The target is Ribonuclease P protein component 2 from Candidatus Bathyarchaeota.

Target sequence: MYAWFWGEKGVMVRVGRGKRRYLLFHLTTEGGRPEAWRVEKAVYEAYKKLFGVKGLSEAELAWISYEENSGFGILRCSHRAVARVRTALTLIDELDGRKARICTVRVSGTGKTLKKTLSQMKSS

Starting binder sequence: SDDDVDVDELMERLENEKDEEGIDRIVLALIELMQDGKLSPEQYARVKKFLREFYATWPRNIDGDDDDDDDDDDDDDD

Modelled complex:
């Protein structure tokens, strides 16, 4: 059994299991809201521009959800890629010629936590 | 105090950091400052520009940097 930890710099952390992180992000745009496919494309292209095709592959990005009406979305990536994903999101400053800003609202090891957060914001 | 994080110091530390985890940690600190509204508009713009330029010159660009500098063709490039 290799899945164990001691909380910080242990030499034996979950070796052999990929860790994933989920990011709840929020897009704010000047004017109208872009279509979801444009947001997804912009995110993947921004990442690829910064870190290359190899970096994009290593990030293991997954587009989990995005709601056009609110601008909230959820991404999944390798735990190693969180800082890089957040950088790529933050460096996006326009979409379709409009000013745009993508902020990371929350990062979690489980999608359950983020889906609960997102659901609460919608059912209020 | 501990709450007075100097963005110029963080950017200088980032330029000197060689460890990828150290780089990520500093980048995250800069991003959090940008999102927390603690930066003036001028500082925000400076950090964005810095991060964009930092990664644009990062050796991990797709240009295949393995041997490019080794092969200076007597014309200053490889």
């Amino acid at each position: 059994m290799y899945a164990w930890f001691w909380g910080e710099k242990g030499v034996m952390v979950r070796v052999g299991r990929g860790k994933r992180r989920y990011l709840l992000f929020h897009l704010t745009t000047e004017g109208g809201r872009p279509e979801a496919w444009r947001v997804e494309k912009a995110v993947y292209e921004a990442y690829k521009k910064l870190f290359g095709v190899k970096g994009l592959s290593e990030a293991e990005l997954a587009w989990i959800s995005y709601e056009e009406n609110s601008g909230f979305g959820i991404l999944r990536c390798s735990h190693r890629a969180v800082a890089r994903v957040r950088t790529a999101l933050t460096l996006i400053d326009e979409l379709d010629g409009r000013k745009a800003r993508i902020c990371t609202v929350r990062v979690s090891g489980t999608g359950k936590t983020l889906k609960k957060t997102l659901s609460q914001m919608k059912s209020s | 105090s501990d709450d007075d994080v100097d963005v110029d110091e963080l950017m200088e530390r980032l330029e000197n950091e060689k460890d990828e985890e150290g780089i990520d940690r500093i980048v995250l600190a800069l991003i959090e400052l940008m999102q927390d509204g603690k930066l003036s508009p001028e500082q925000y713009a400076r950090v964005k520009k810095f991060l964009r330029e930092f990664y644009a010159t990062w050796p991990r660009n797709i240009d295949g940097d393995d041997d490019d500098d080794d092969d200076d063709d007597d014309d200053d490039d490889d």

All structures and outcomes here are predictions from a structural model, plausible but not verified by experiment.

In the starting binder, our first working design, R52 packs on target L91, hydrogen-bonds to its backbone and forms a salt bridge with target D93. Binder I62 has no steady contact. How should R52K/I62Y rank against this design?

Prediction: Below it. The binder shifts, and Y62 meets target G52. K52 keeps the packing and salt bridge but loses the backbone hydrogen bond, a possible cause, though either mutation could be responsible.

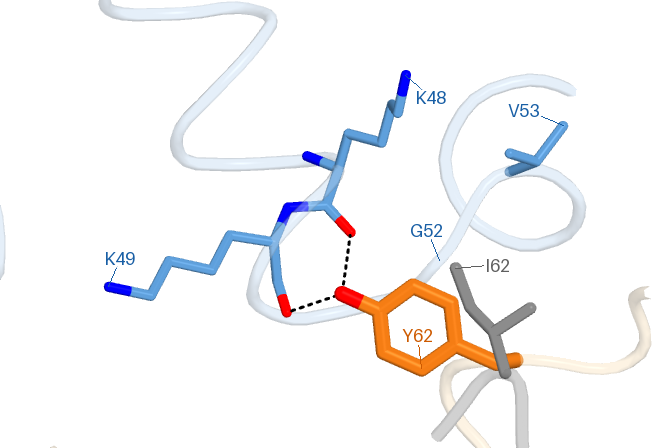
I62Y near target K48, K49, G52 and V53, with the old side chain gray, the new one orange and target residues blue. Throughout, dashed lines are the polar contacts of just the one model drawn; the text follows the consensus of the predictions, so the two can differ.

Binder I31 packs against target R86 and T87, while E32 only grazes R86. What's the call on I31P/E32V: keep, cut or indifferent?

Prediction: Cut; binding worsens sharply. No reliable bound structure emerges. Proline lacks the backbone NH that a helix needs, so P31 is the likelier culprit, though it is not tested alone.

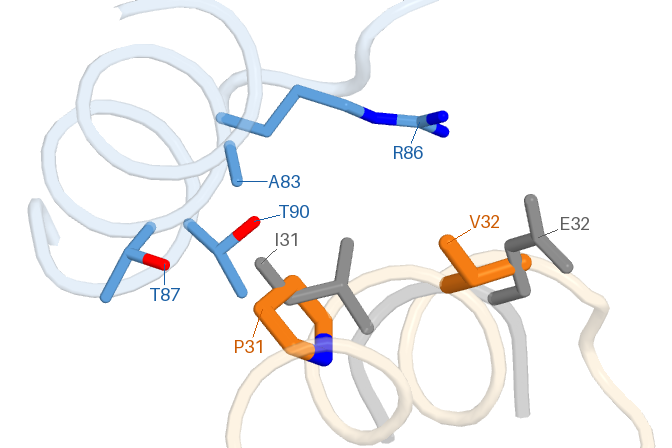
I31P/E32V with target A83, R86, T87 and T90.

Binder V27 brushes target A83 and T87, and I62 has no lasting contact. What happens to binding with V27L/I62V?

Prediction: It probably deteriorates. L27 packs on A83, V62 finds no steady partner, and the binder moves. The longer leucine may nudge its helix out of place.

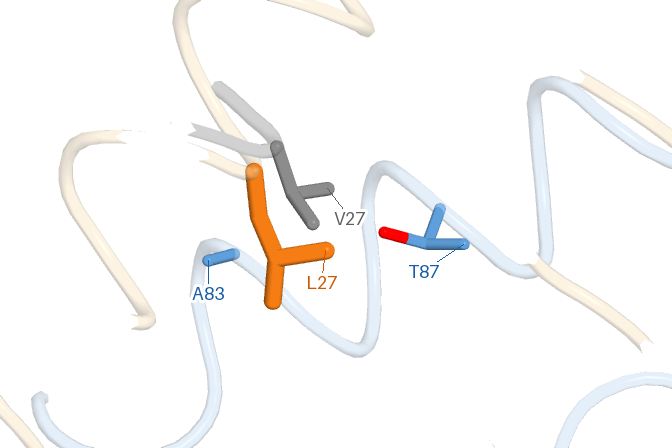
V27L beside target A83 and T87.

Binder Q35 hydrogen-bonds to target R86 and the backbone of T104, and rests on C103. What's the likely effect of Q35W?

Prediction: Likely a loss in binding. W35 lies against target T90, R101, I102 and C103 and hydrogen-bonds to T90, but the original hydrogen bonds are gone. Glutamine's amide can both donate and accept, which apparently matters more here than added surface.

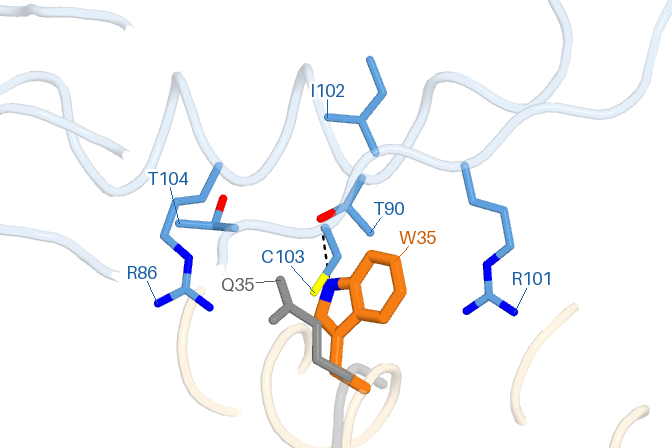
Q35W among target R86, T90, R101, I102, C103 and T104.

Binder V27 sits lightly against target A83 and T87, and Y55 packs on target L50, F51 and T87. Is V27G/Y55R a good or bad idea for binding?

Prediction: Bad idea; binding drops steeply, and the binder cannot be placed with confidence. Glycine tends to loosen helices, and arginine brings charge to a largely hydrophobic patch. Either could do the damage.

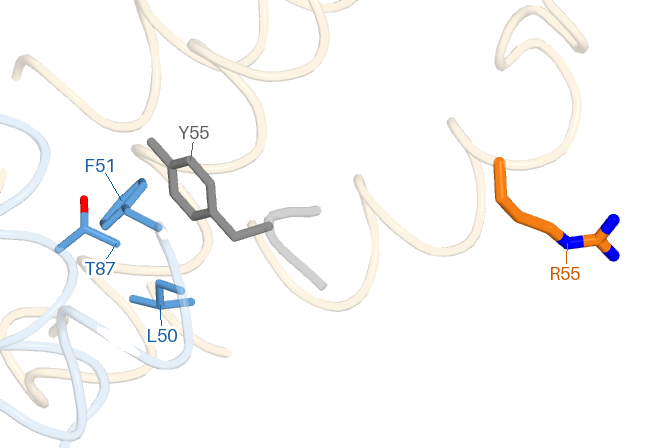
Y55R laid onto the earlier design's pose, with target L50, F51 and T87.

Binder E32 is at the fringe of target R86, and I62 has no regular partner. Where should E32V/I62S rank against the working design?

Prediction: Below it. V32 still only grazes R86 and S62 makes no steady contact, while packing elsewhere rearranges. The contacts offer no clear explanation, though losing a negative charge near an arginine may contribute.

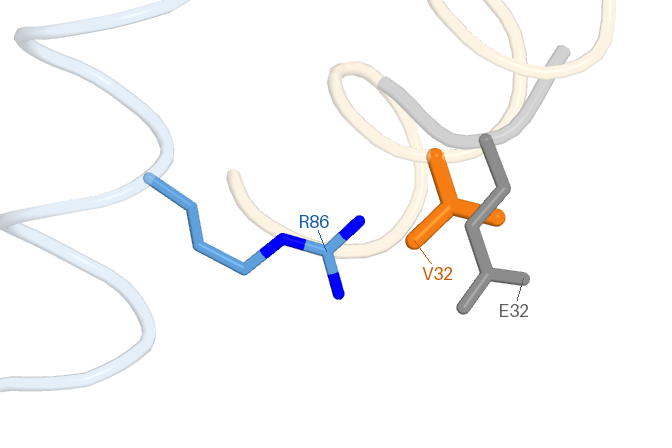
E32V near target R86.

Binder R52 engages the side chain and backbone of target L91 and pairs with D93. Keep, cut or indifferent for R52K alone?

Prediction: Cut; binding worsens. K52 again retains the packing and salt bridge without the backbone hydrogen bond. The binder shifts, with its I31 leaving target R86 and meeting T90. In this design, arginine's longer reach seems to help hold the pose.

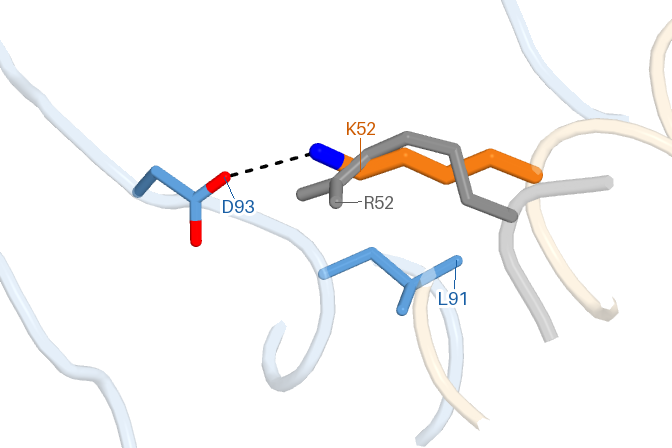
R52K with target L91 and D93.

Binder D24 touches target A83 and forms a salt bridge with R84, while R52 holds target L91 and D93. What happens to binding with D24L/R52F?

Prediction: It probably deteriorates badly, with no dependable pose. Neither new side chain can form a salt bridge, which may leave both helices poorly anchored.

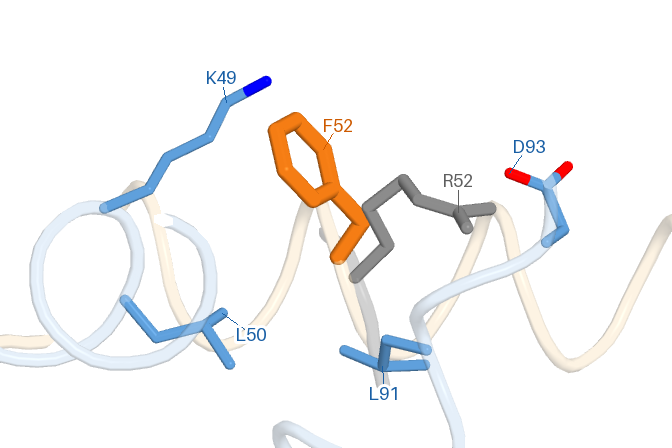
R52F near target K49, L50, L91 and D93.

Binder E32 makes only glancing contact with target R86. What's the likely effect of E32M?

Prediction: Likely a loss. M32 has no steady contact, and the binder shifts, breaking the Q35 hydrogen bond to target T104 and the R52 salt bridge to target D93. The glutamate may help orient its helix through charge attraction.

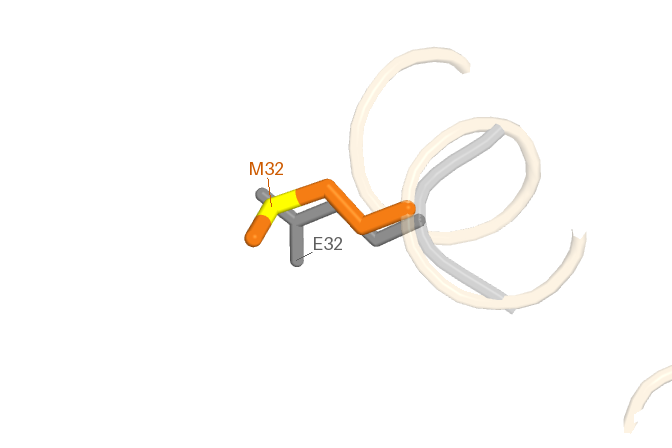
E32M with the old binder laid onto the new pose and no target residue close enough to draw.

Binder L28 lies against target A83 and R86, and I31 against R86 and T87. Is L28I/I31M a good or bad idea?

Prediction: Bad idea; binding falls sharply, and no credible complex forms. Both replacements stay hydrophobic, so shape probably matters at one or both positions.

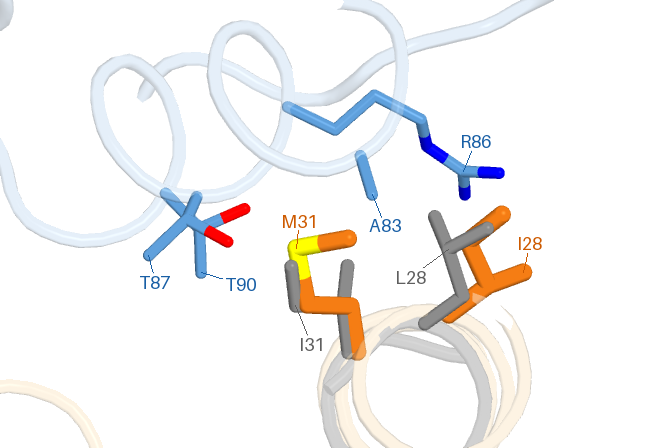
L28I/I31M with target A83, R86, T87 and T90.

Binder Y55 rests on target L50, F51 and T87. How should Y55W rank against the working design?

Prediction: Far above it, and this mutant becomes the working design. In a shifted pose, W55 leaves L50, packs on F51, R84 and T87, and hydrogen-bonds to T87. Binder V27 also settles onto target A83. The indole probably suits this patch by combining a broad face with a hydrogen-bond donor.

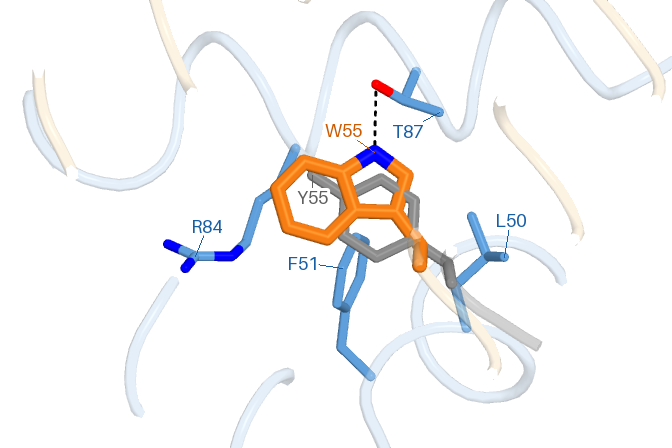
Y55W among target L50, F51, R84 and T87.

With W55 in place, binder I31 still packs on target R86 and T87. What's the call on I31V?

Prediction: Cut; binding worsens. V31 keeps R86 but loses T87, and the binder shifts. Valine, one carbon smaller, seems too short to span both.

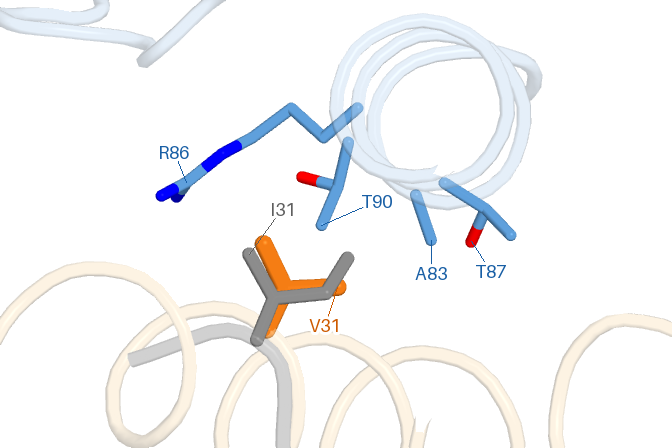
I31V with target A83, R86, T87 and T90.

In the working design, binder D24 packs on target A83, and R52 packs on target L91 and bonds to its backbone. Neither now forms a salt bridge. What happens with D24P/R52I?

Prediction: Binding probably deteriorates greatly. In an altered pose, P24 hardly reaches A83, and I52 touches L91 without the hydrogen bond. Proline may disturb its helix, and isoleucine removes all polarity at 52, but their shares cannot be separated.

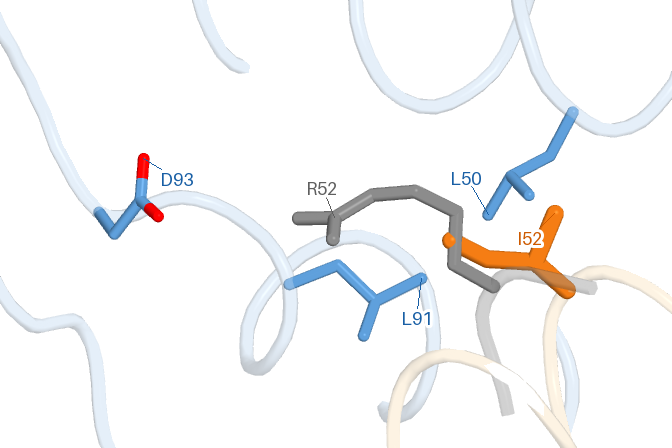
R52I near target L50, L91 and D93.

Starting again from binder D24 on target A83 and R52 bonded to target L91, what's the likely effect of D24N/R52K?

Prediction: Likely no real change, so the working design stays. N24 keeps A83, and K52 packs on L91 without the hydrogen bond, near the like-charged target K49. As the pose shifts, binder E20 regains a salt bridge with target R84. That may offset the lysine, or arginine may matter less once W55 is present.

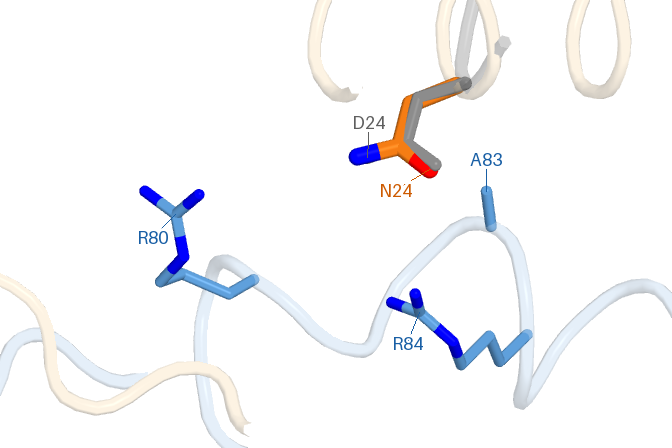
D24N beside target R80, A83 and R84.

Binder E32 now forms a salt bridge with target R86. Good idea or bad idea: E32L?

Prediction: Bad idea; binding drops steeply. L32 has no steady partner, and the binder moves, losing its V27 packing on target A83 and its Y44 packing on target R101. Removing a fully formed salt bridge plausibly explains why this costs more than E32M did.

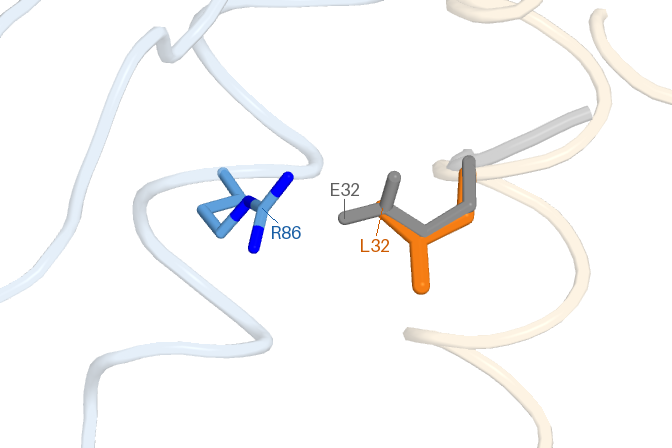
E32L near target R86.

Binder I31 sits on target R86 and T87, while D75, in a loop, has no steady contact. How should I31W/D75H rank against the working design?

Prediction: Below it. The binder adopts a different pose, with W31 on target K49 and L50 and H75 still unengaged. Tryptophan is probably too bulky for the isoleucine's place.

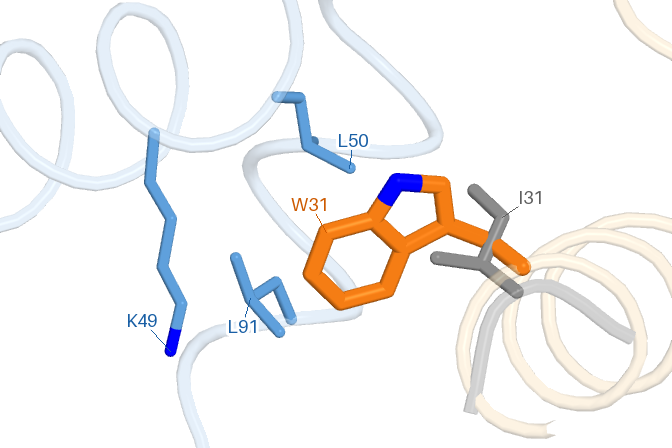
I31W with the old binder laid onto the new pose, near target K49, L50 and L91.

Binder Y44 packs on and hydrogen-bonds to target R101, and P59 has no steady contact. Keep, cut or indifferent for Y44R/P59M?

Prediction: Keep; binding improves, making this the working design. R44 still packs on R101 but loses the hydrogen bond and brings like charges together. M59 reaches target F51, extending the hydrophobic contact beside binder W55. Methionine is the more plausible source of the gain, but neither mutation is tested alone.

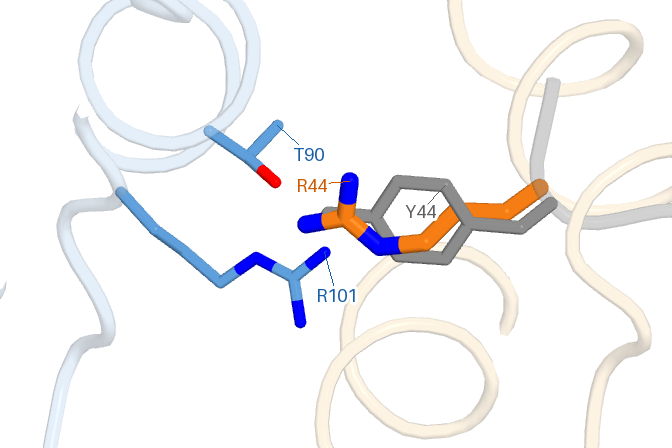
Y44R with target T90 and R101.

The best design overall carries Y44R/Y55W/P59M. It has a confidently modelled interface and is predicted to bind far better than the starting binder.

Final sequence: SDDDVDVDELMERLENEKDEEGIDRIVLALIELMQDGKLSPEQRARVKKFLREFWATWMRNIDGDDDDDDDDDDDDDD

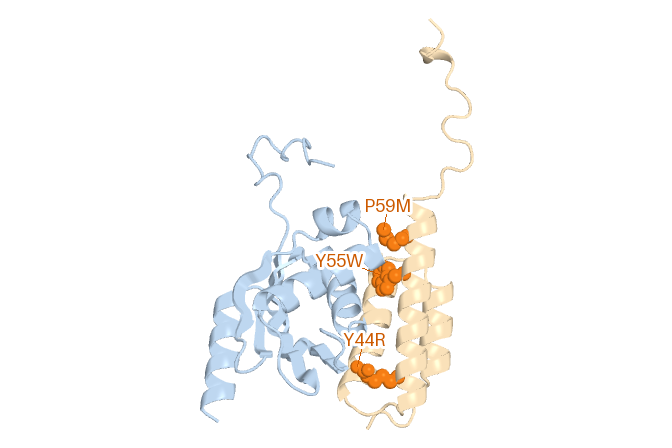
The final complex, with the target pale blue, the binder pale orange and side chains that differ from the start as orange spheres.

What does this target want from a binder? The predictions favor two helices with closely fitted hydrophobic side chains and well-placed polar partners. On one helix, V27 and L28 cover target A83, I31 spans target R86 and T87, and M34 rests on target T90. Position 32 favors a negative charge facing R86, and position 35 an amide linking R86 to the target's T104 backbone. Position 24 appears to tolerate aspartate or asparagine.

On the other helix, the clearest predicted gain comes from tryptophan at 55, against target F51, R84 and T87, with binder W58 and M59 packing alongside. Binder K48 pairs with target D93, and position 52 favors a long, basic side chain on target L91, with arginine the safer choice. R44 is accepted beside target R101, though its own benefit is unproven.

The predictions argue against resizing I31, putting bulk at 35 or replacing E32 with a hydrophobic residue. Proline or glycine in the helix running through 24 to 35, and hydrophobic residues at 52, also look risky, although they appear only in paired mutations.